The target is the DUF6907 domain-containing protein from Nocardioides.

Target sequence: MGSRHGQHDPAHAPTWLTAPCPPWCTRSHREQDHPEDRRHQDDGTVVPVVLGRVEPGRLGYLAQAGEVVVQRIRDLPPGAPTWLVIAESERARTPLVLSEESAARLRSALPEPT

Starting nanobody (VHH), numbered sequentially along the chain: EVQLVESGGGLVQAGGFLRLSCELRGSTISGYALAWFRQAPGKEREFVAGMDSKEYYAEFVKGRFTISRDNAKSTVYLQMSSLKPEDTAIYFCARGRIFIPTAHLLIADYWGRGTQVTVSS

This is the structural model for those sequences.
Amino acid sequence: MGSRHGQHDPAHAPTWLTAPCPPWCTRSHREQDHPEDRRHQDDGTVVPVVLGRVEPGRLGYLAQAGEVVVQRIRDLPPGAPTWLVIAESERARTPLVLSEESAARLRSALPEPT
Amino acid sequence: EVQLVESGGGLVQAGGFLRLSCELRGSTISGYALAWFRQAPGKEREFVAGMDSKEYYAEFVKGRFTISRDNAKSTVYLQMSSLKPEDTAIYFCARGRIFIPTAHLLIADYWGRGTQVTVSS
């Protein structure tokens, strides 16, 4: 059976879910969920990229195909910020976790391609 | 200090079953994603199954394995059935705050040492 998509049936919403589930949330929300599991997130978006690598003993960058994944997370309390998790899928590196506001600033800072 | 301890591995004949357990010592499992990975000799470690609010499975094991958890015991399980020789590997459990299902990517902060599963023909 395939995965469920992110809309939740309001007639079966748990009592602890007092604000509407965001339309991008794909988590199952159940009455028995432990408070620490009560959060919103999507399944993530895969972005194909070309990564520039620097190798010892070689000048310049080597192009390498890769993937970056982007996921939205929001904690449950009303007014909680939405976080964007940005991670490279093939290297075990600490992800960059930005607020939506900071992600918007980052997007605005990217120069237009020449 | 957090420690993940796998158990339940062993030698089993093809078509058989095993139940792997991973006890998280020094930690609750609420708030974390939990996953099983495996690594056969000479191969890269690969995702087998994971869970947060939902269960996720690699294509090669879907339908044969079931991941589950017991929050009170701080334990995650992998019920394995219809085992095949190609399932022979060391199985590791891991936890992390961040799991991205579309990539089967767990940003793990702790790993277990692994438990050997050997499936004979």
């Amino acid at each position: 059976m395939g995965s469920r998509h992110g809309q939740h049936d309001p007639a079966h919403a748990p009592t602890w879910l007092t604000a509407p589930c965001p339309p991008w949330c794909t988590r199952s929300h159940r009455e028995q969920d432990h408070p620490e599991d009560r959060r919103h997130q999507d399944d993530g978006t895969v972005v194909p990229v070309v990564l520039g690598r620097v190798e010892p003993g070689r000048l310049g960058y080597l192009a390498q195909a890769g993937e970056v994944v982007v996921q939205r997370i929001r904690d449950l309390p009303p007014g909680a910020p939405t976080w964007l998790v940005i991670a490279e899928s093939e290297r075990a590196r600490t992800p960059l976790v930005l607020s939506e506001e900071s992600a918007a600033r980052l997007r605005s800072a990217l120069p237009e391609p020449t | 200090e957090v420690q993940l301890v796998e158990s339940g591995g062993g030698l089993v004949q093809a078509g058989g079953f095993l139940r792997l357990s991973c006890e998280l010592r020094g930690s609750t499992i609420s708030g974390y994603a939990l996953a099983w990975f495996r690594q056969a000799p000479g191969k890269e470690r690969e995702f087998v199954a994971g869970m947060d609010s939902k269960e996720y499975y690699a294509e090669f094991v879907k339908g044969r394995f079931t991941i589950s958890r017991d929050n009170a015991k701080s334990t995650v399980y992998l019920q394995m059935s219809s085992l095949k020789p190609e399932d022979t590997a060391i199985y590791f459990c891991a936890r992390g705050r961040i799991f991205i299902p579309t990539a089967h990517l767990l940003i793990a902060d702790y790993w277990g040492r692994g438990t050997q599963v050997t499936v004979s023909s």

All structures and effects described here come from computational prediction, not measurement, and may not reflect real binding.

## Mutant 1: F99S

If F99S were made, binding to the target would probably be severely compromised. The binder's Phe99, in CDR3, hydrogen-bonds through its backbone to target Gln71, whereas the mutant has no reliable pose. Serine keeps that backbone, so the aromatic ring may matter for shaping the loop.

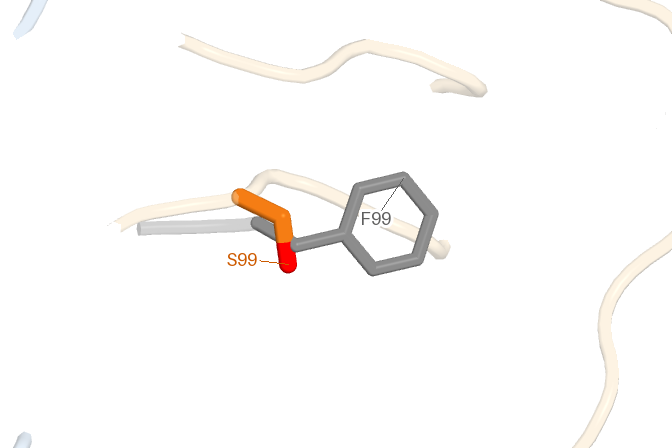
F99S laid onto the parent's pose, with the old side chain gray, the new one orange and no target residue (blue in these close-ups) near enough to draw. Each close-up shows one of several predicted models, with close polar atoms joined by dashes; the text goes by what most predictions agree on, which may be fewer bonds.

## Mutant 2: L105R

With L105R, the binder's predicted hold loosens sharply. Leu105 in CDR3 rests against target Ser89, but with arginine the complex cannot be placed with confidence. The long, charged side chain may not fit there.

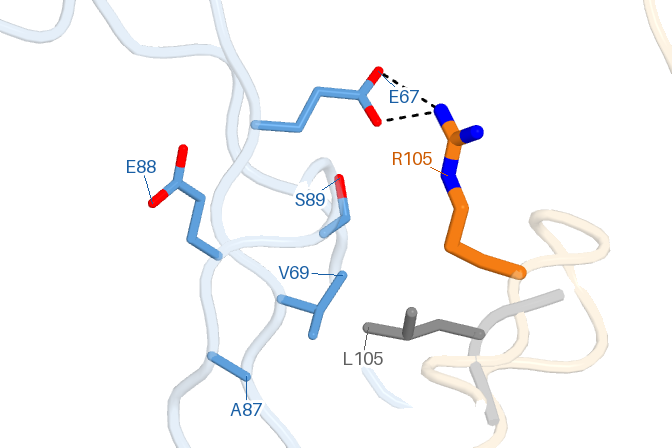
L105R with target Glu67, Val69, Ala87, Glu88 and Ser89.

## Mutant 3: R97P

In the R97P mutant, the modelled hold is weaker. Both arginine and proline at this CDR3 position only graze target Arg39, so the contacts do not explain the loss. Proline may restrict the loop's backbone unfavorably.

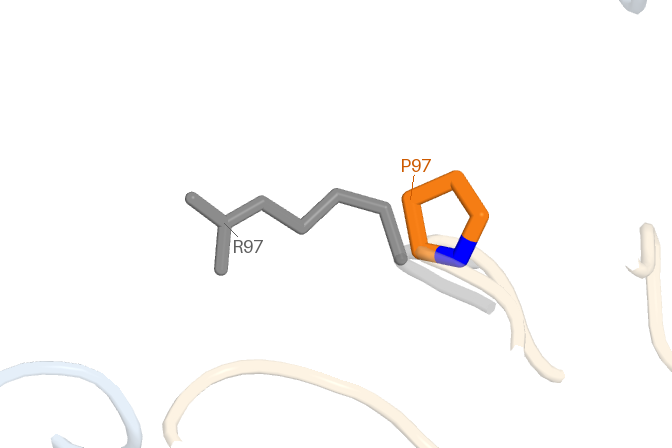
R97P, with no target residue close enough to draw.

## Mutant 4: L105D

The L105D mutant shows essentially unchanged predicted binding. Leucine's packing on target Ser89 gives way to light contact with Glu88, Ser89 and Glu90, suggesting that this CDR3 position need not be hydrophobic. With no gain, the parent keeps leucine.

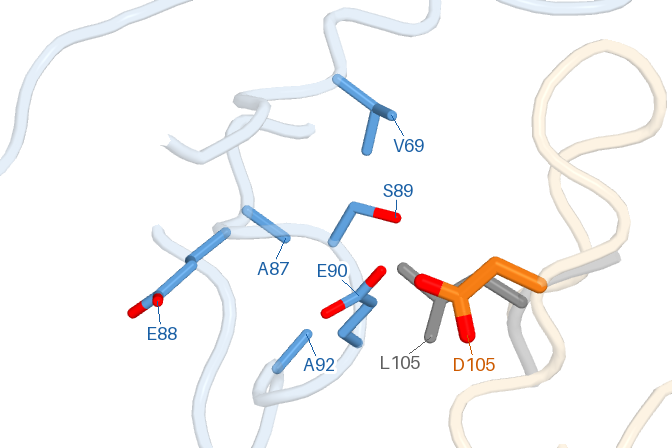
L105D with target Val69, Ala87, Glu88, Ser89, Glu90 and Ala92.

## Mutant 5: I100H

If I100H were made, binding would probably suffer badly. Ile100 in CDR3 lies against Val69 and Gln71 on the target's strands, and histidine yields no dependable pose. A flat, polar ring is plausibly a poor replacement for an aliphatic group beside valine.

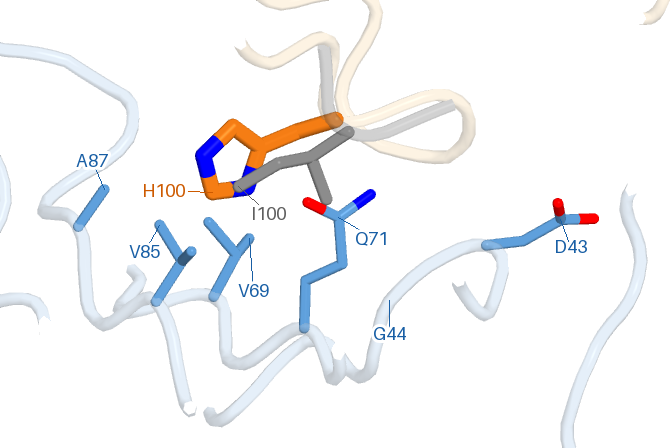
I100H laid onto the parent's pose, with nearby target residues including Val69, Gln71 and Val85.

## Mutant 6: T28V+Y32P

With T28V+Y32P, both in CDR1, the computed hold loosens. Binder Thr28 has no steady contact, and valine only brushes target Glu36. Tyr32 lightly touches target Asp37, which proline does not maintain. New packing of binder Leu105 and Ile107 on target Ala92 does not compensate, and neither substitution can be blamed alone.

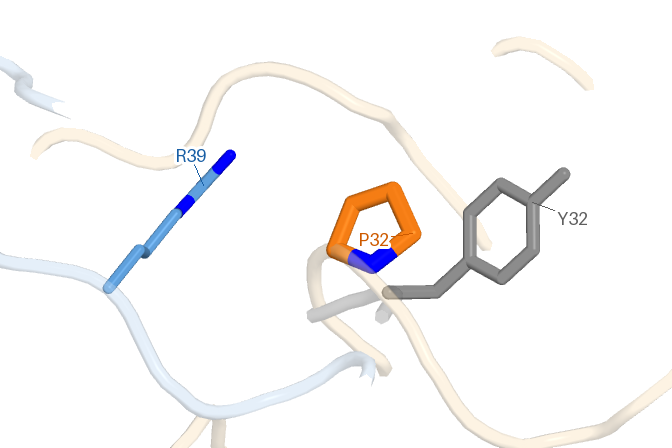
Y32P with target Arg39.

## Mutant 7: S53E

In the S53E mutant, the predicted hold is weaker. Ser53 in CDR2 packs on target Arg27 and Ser28, and hydrogen-bonds to the Ser28 backbone and, through its own backbone, to Arg30. Glutamate loses the Ser28 packing and the Arg30 bond. Its charge should suit this arginine-rich loop, so its length may be the problem.

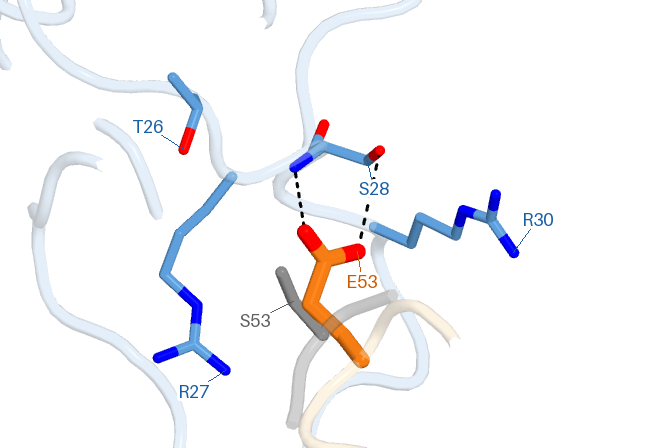
S53E with target Thr26, Arg27, Ser28 and Arg30.

## Mutant 8: T102G

The T102G mutant shows far poorer predicted binding. Thr102 in CDR3 pairs backbone to backbone with target Asp43, hydrogen-bonds to the backbones of Asp43 and Gly44, and packs on both. Glycine leaves the pose uncertain, probably because it removes the side chain and makes the loop more flexible.

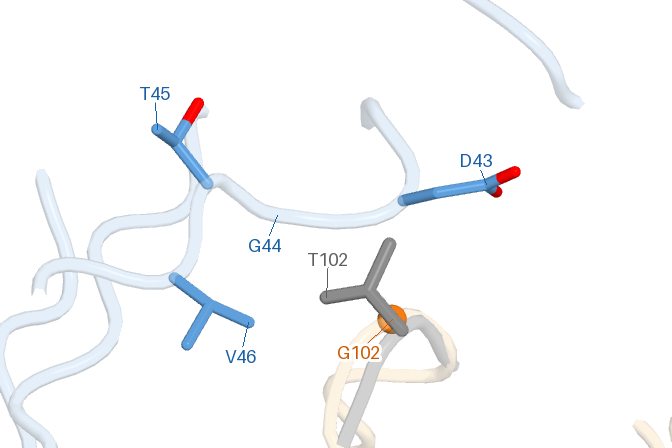
T102G with target Asp43, Gly44, Thr45 and Val46.

## Mutant 9: S53R+P101R

If S53R+P101R were made, binding would probably be greatly impaired. In the parent, Ser53 engages target Arg27, Ser28 and Arg30, and Pro101 in CDR3 rests on target Asp43. No convincing pose emerges for the mutant. Charge repulsion at 53 and lost rigidity at 101 are both plausible, but cannot be separated.

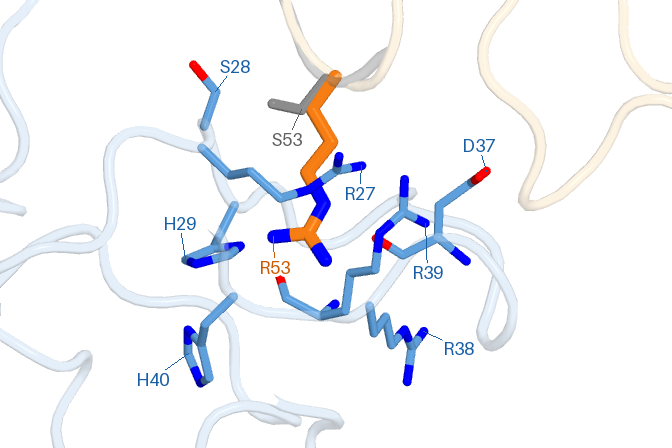
S53R laid onto the parent's pose, with nearby target residues including Arg27, Ser28 and Arg39.

## Mutant 10: S53D

With S53D, the modelled hold tightens. Aspartate keeps all of serine's contacts with target Arg27, Ser28 and Arg30, apparently supplying negative charge without glutamate's excess length. Binder Asp52 gains a salt bridge to target Arg39 and loses its hydrogen bond to Gln41, while binder Thr102 loses two hydrogen bonds to the target's backbone. This mutant becomes the parent.

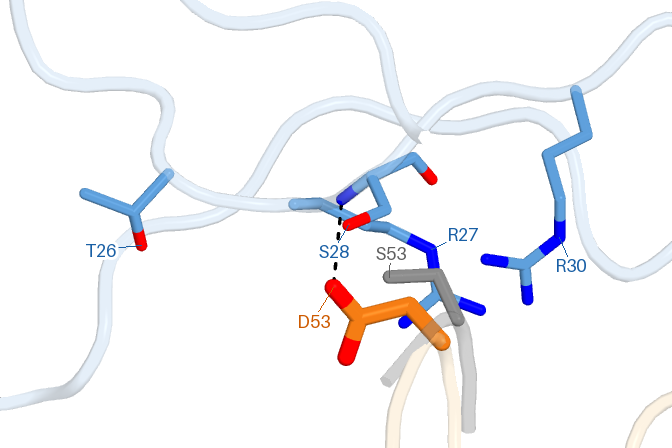
S53D with target Thr26, Arg27, Ser28 and Arg30.

## Mutant 11: D52R

In the D52R mutant, the predicted hold is much weaker. Asp52 in CDR2 forms salt bridges with target Arg27 and Arg39. With arginine the binder docks differently, and the new residue packs on target Ser89 and Glu90, hydrogen-bonding to Glu90 through its backbone. Reversing the charge likely turns attraction at the original site into repulsion.

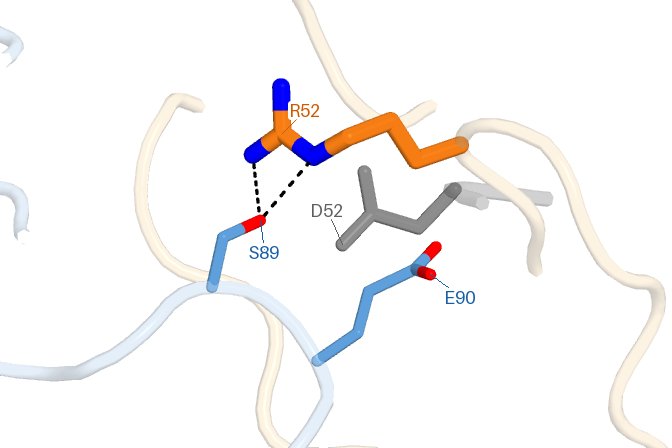
D52R with target Ser89 and Glu90, the parent laid onto the new pose.

## Mutant 12: L105V

The L105V mutant shows much poorer computed binding. Valine still packs on target Ser89, but binder Lys54 loses its hydrogen bond to the backbone of target Thr26, binder Thr102 no longer packs on target Gly44, and binder Arg97 sits near the like-charged target Arg39. Since aspartate is tolerated here, valine's branching next to the backbone may be distorting CDR3.

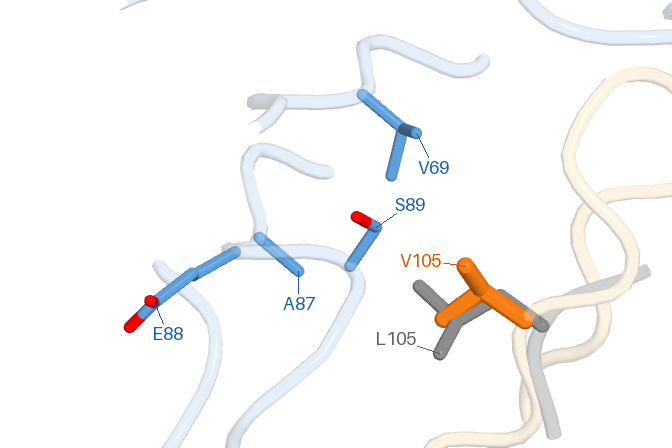
L105V with target Val69, Ala87, Glu88 and Ser89.

## Mutant 13: S30F

If S30F were made, binding would probably be improved. Ser30 in CDR1 packs on target His34, and phenylalanine extends that contact to Glu36. The broader surface seems to outweigh the loss of the hydrogen bond between binder Lys54 and the backbone of target Thr26. S30F joins S53D in the parent.

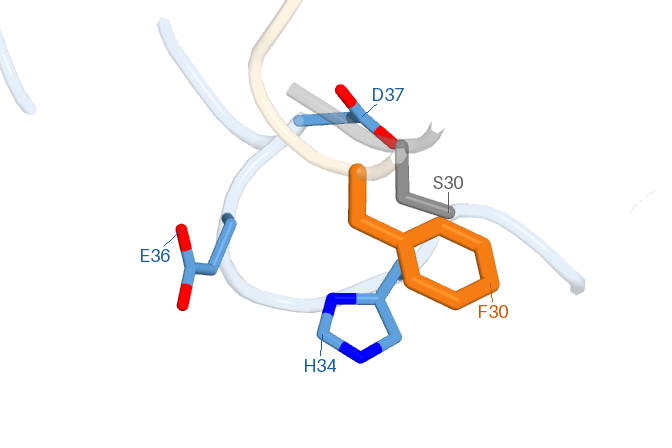
S30F with target His34, Glu36 and Asp37.

## Mutant 14: D53V+R97S

With D53V+R97S, the expected hold loosens greatly. Valine keeps most of Asp53's contacts and adds packing on target Asp37, but loses the hydrogen bond to the target's Ser28 backbone. Serine replaces Arg97's salt bridge to target Glu36, present in this parent, with a backbone hydrogen bond to Arg39. Binder Asp52 also loses its bridge to target Arg39, though framework Arg69 gains one to target Asp37. Either substitution, or both, could be responsible.

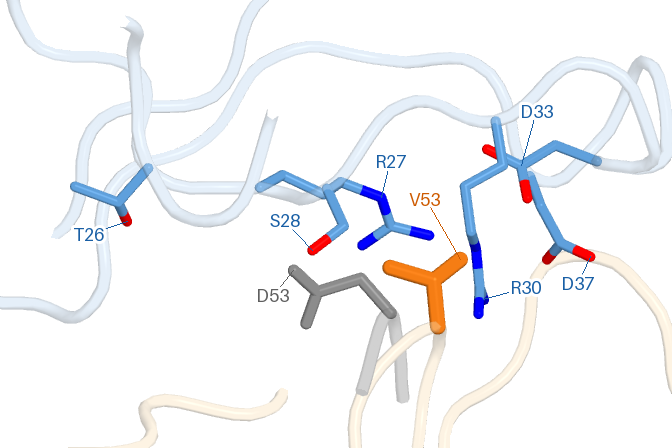
D53V with nearby target residues including Arg27, Ser28, Arg30 and Asp37.

## Mutant 15: T102D

In the T102D mutant, the modelled hold is far weaker. The parent's Thr102 pairs with the backbone of target Asp43 and packs along Asp43 through Val46, while aspartate gives no trustworthy pose. As glycine also fares badly, threonine's shape and hydroxyl probably matter, and a charge beside target Asp43 may add repulsion.

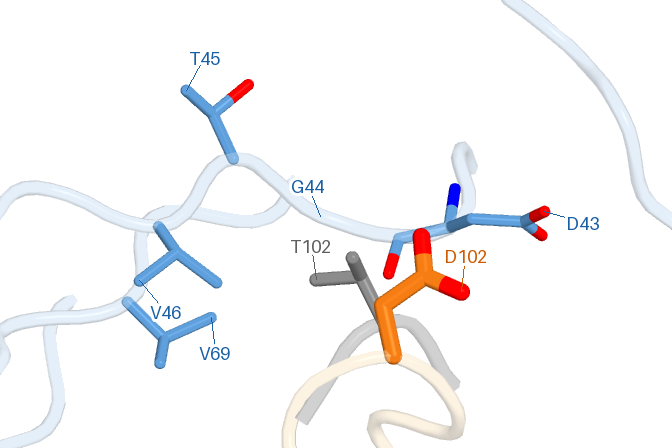
T102D laid onto the parent's pose, with target Asp43, Gly44, Thr45, Val46 and Val69.

## Mutant 16: F30W+I98W

The F30W+I98W mutant shows better predicted binding. Trp30 keeps Phe30's packing on target His34 but not on Glu36. In CDR3, Ile98 packs only on target Val85, whereas tryptophan covers a hydrophobic patch of Ile73, Val85, Pro95 and Val97. Binder Thr102 regains its hydrogen bonds to the target's Asp43 and Gly44 backbones and binder Leu105 reaches target Val69, while binder Arg97 loses its bridge to target Glu36. The wider hydrophobic contact could explain the gain, but neither substitution is tested alone. Both are carried forward.

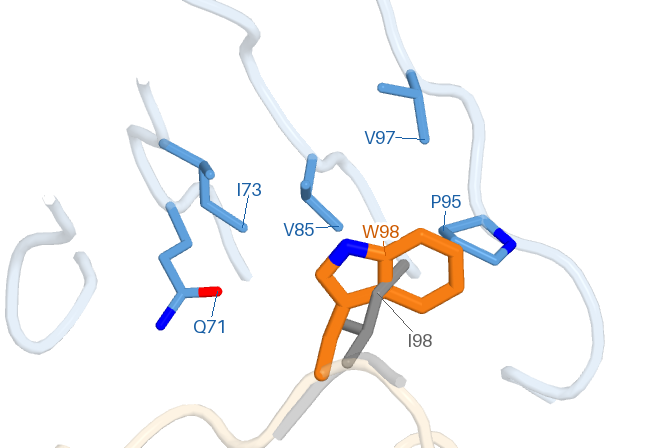
I98W with target Gln71, Ile73, Val85, Pro95 and Val97.

## The resulting design

The best design carries S30W+S53D+I98W. It has a confidently modelled interface and is predicted to bind far better than the starting nanobody.

Final sequence: EVQLVESGGGLVQAGGFLRLSCELRGSTIWGYALAWFRQAPGKEREFVAGMDDKEYYAEFVKGRFTISRDNAKSTVYLQMSSLKPEDTAIYFCARGRWFIPTAHLLIADYWGRGTQVTVSS

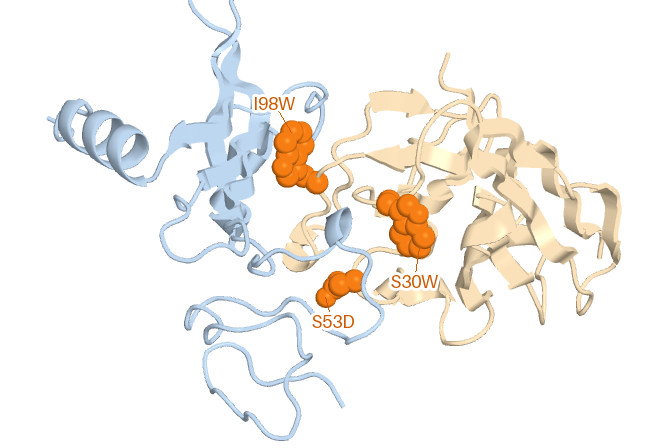
The whole final complex, with the target pale blue, the binder pale orange and the side chains that differ from the start as orange spheres.

## What this target wants

The predictions favor short acidic side chains in CDR2: Asp52 to bridge target Arg27 and Arg39, and Asp53 to fit against target Arg27, Ser28 and Arg30. In CDR1 they favor an aromatic residue at 30 against target His34, next to the backbone hydrogen bond from binder Gly31 to target Asp37.

CDR3 supplies most of the hydrophobic contact. Tryptophan at 98 appears well suited to the target's Ile73, Val85, Pro95 and Val97, although its own contribution is not isolated. The models favor keeping Phe99 and Ile100 at the target's Val69 and Gln71 strand, and Pro101 and Thr102 at its Asp43 loop. Binder Leu105 and Ile107 complete the interface around target Ser89 to Pro95.

The predictions argue against arginine at binder position 52, glutamate at 53, proline at 97, serine at 99, histidine at 100, and glycine or aspartate at 102. Position 105 accepts leucine or aspartate but not arginine or valine, which suggests that shape matters more there than hydrophobicity.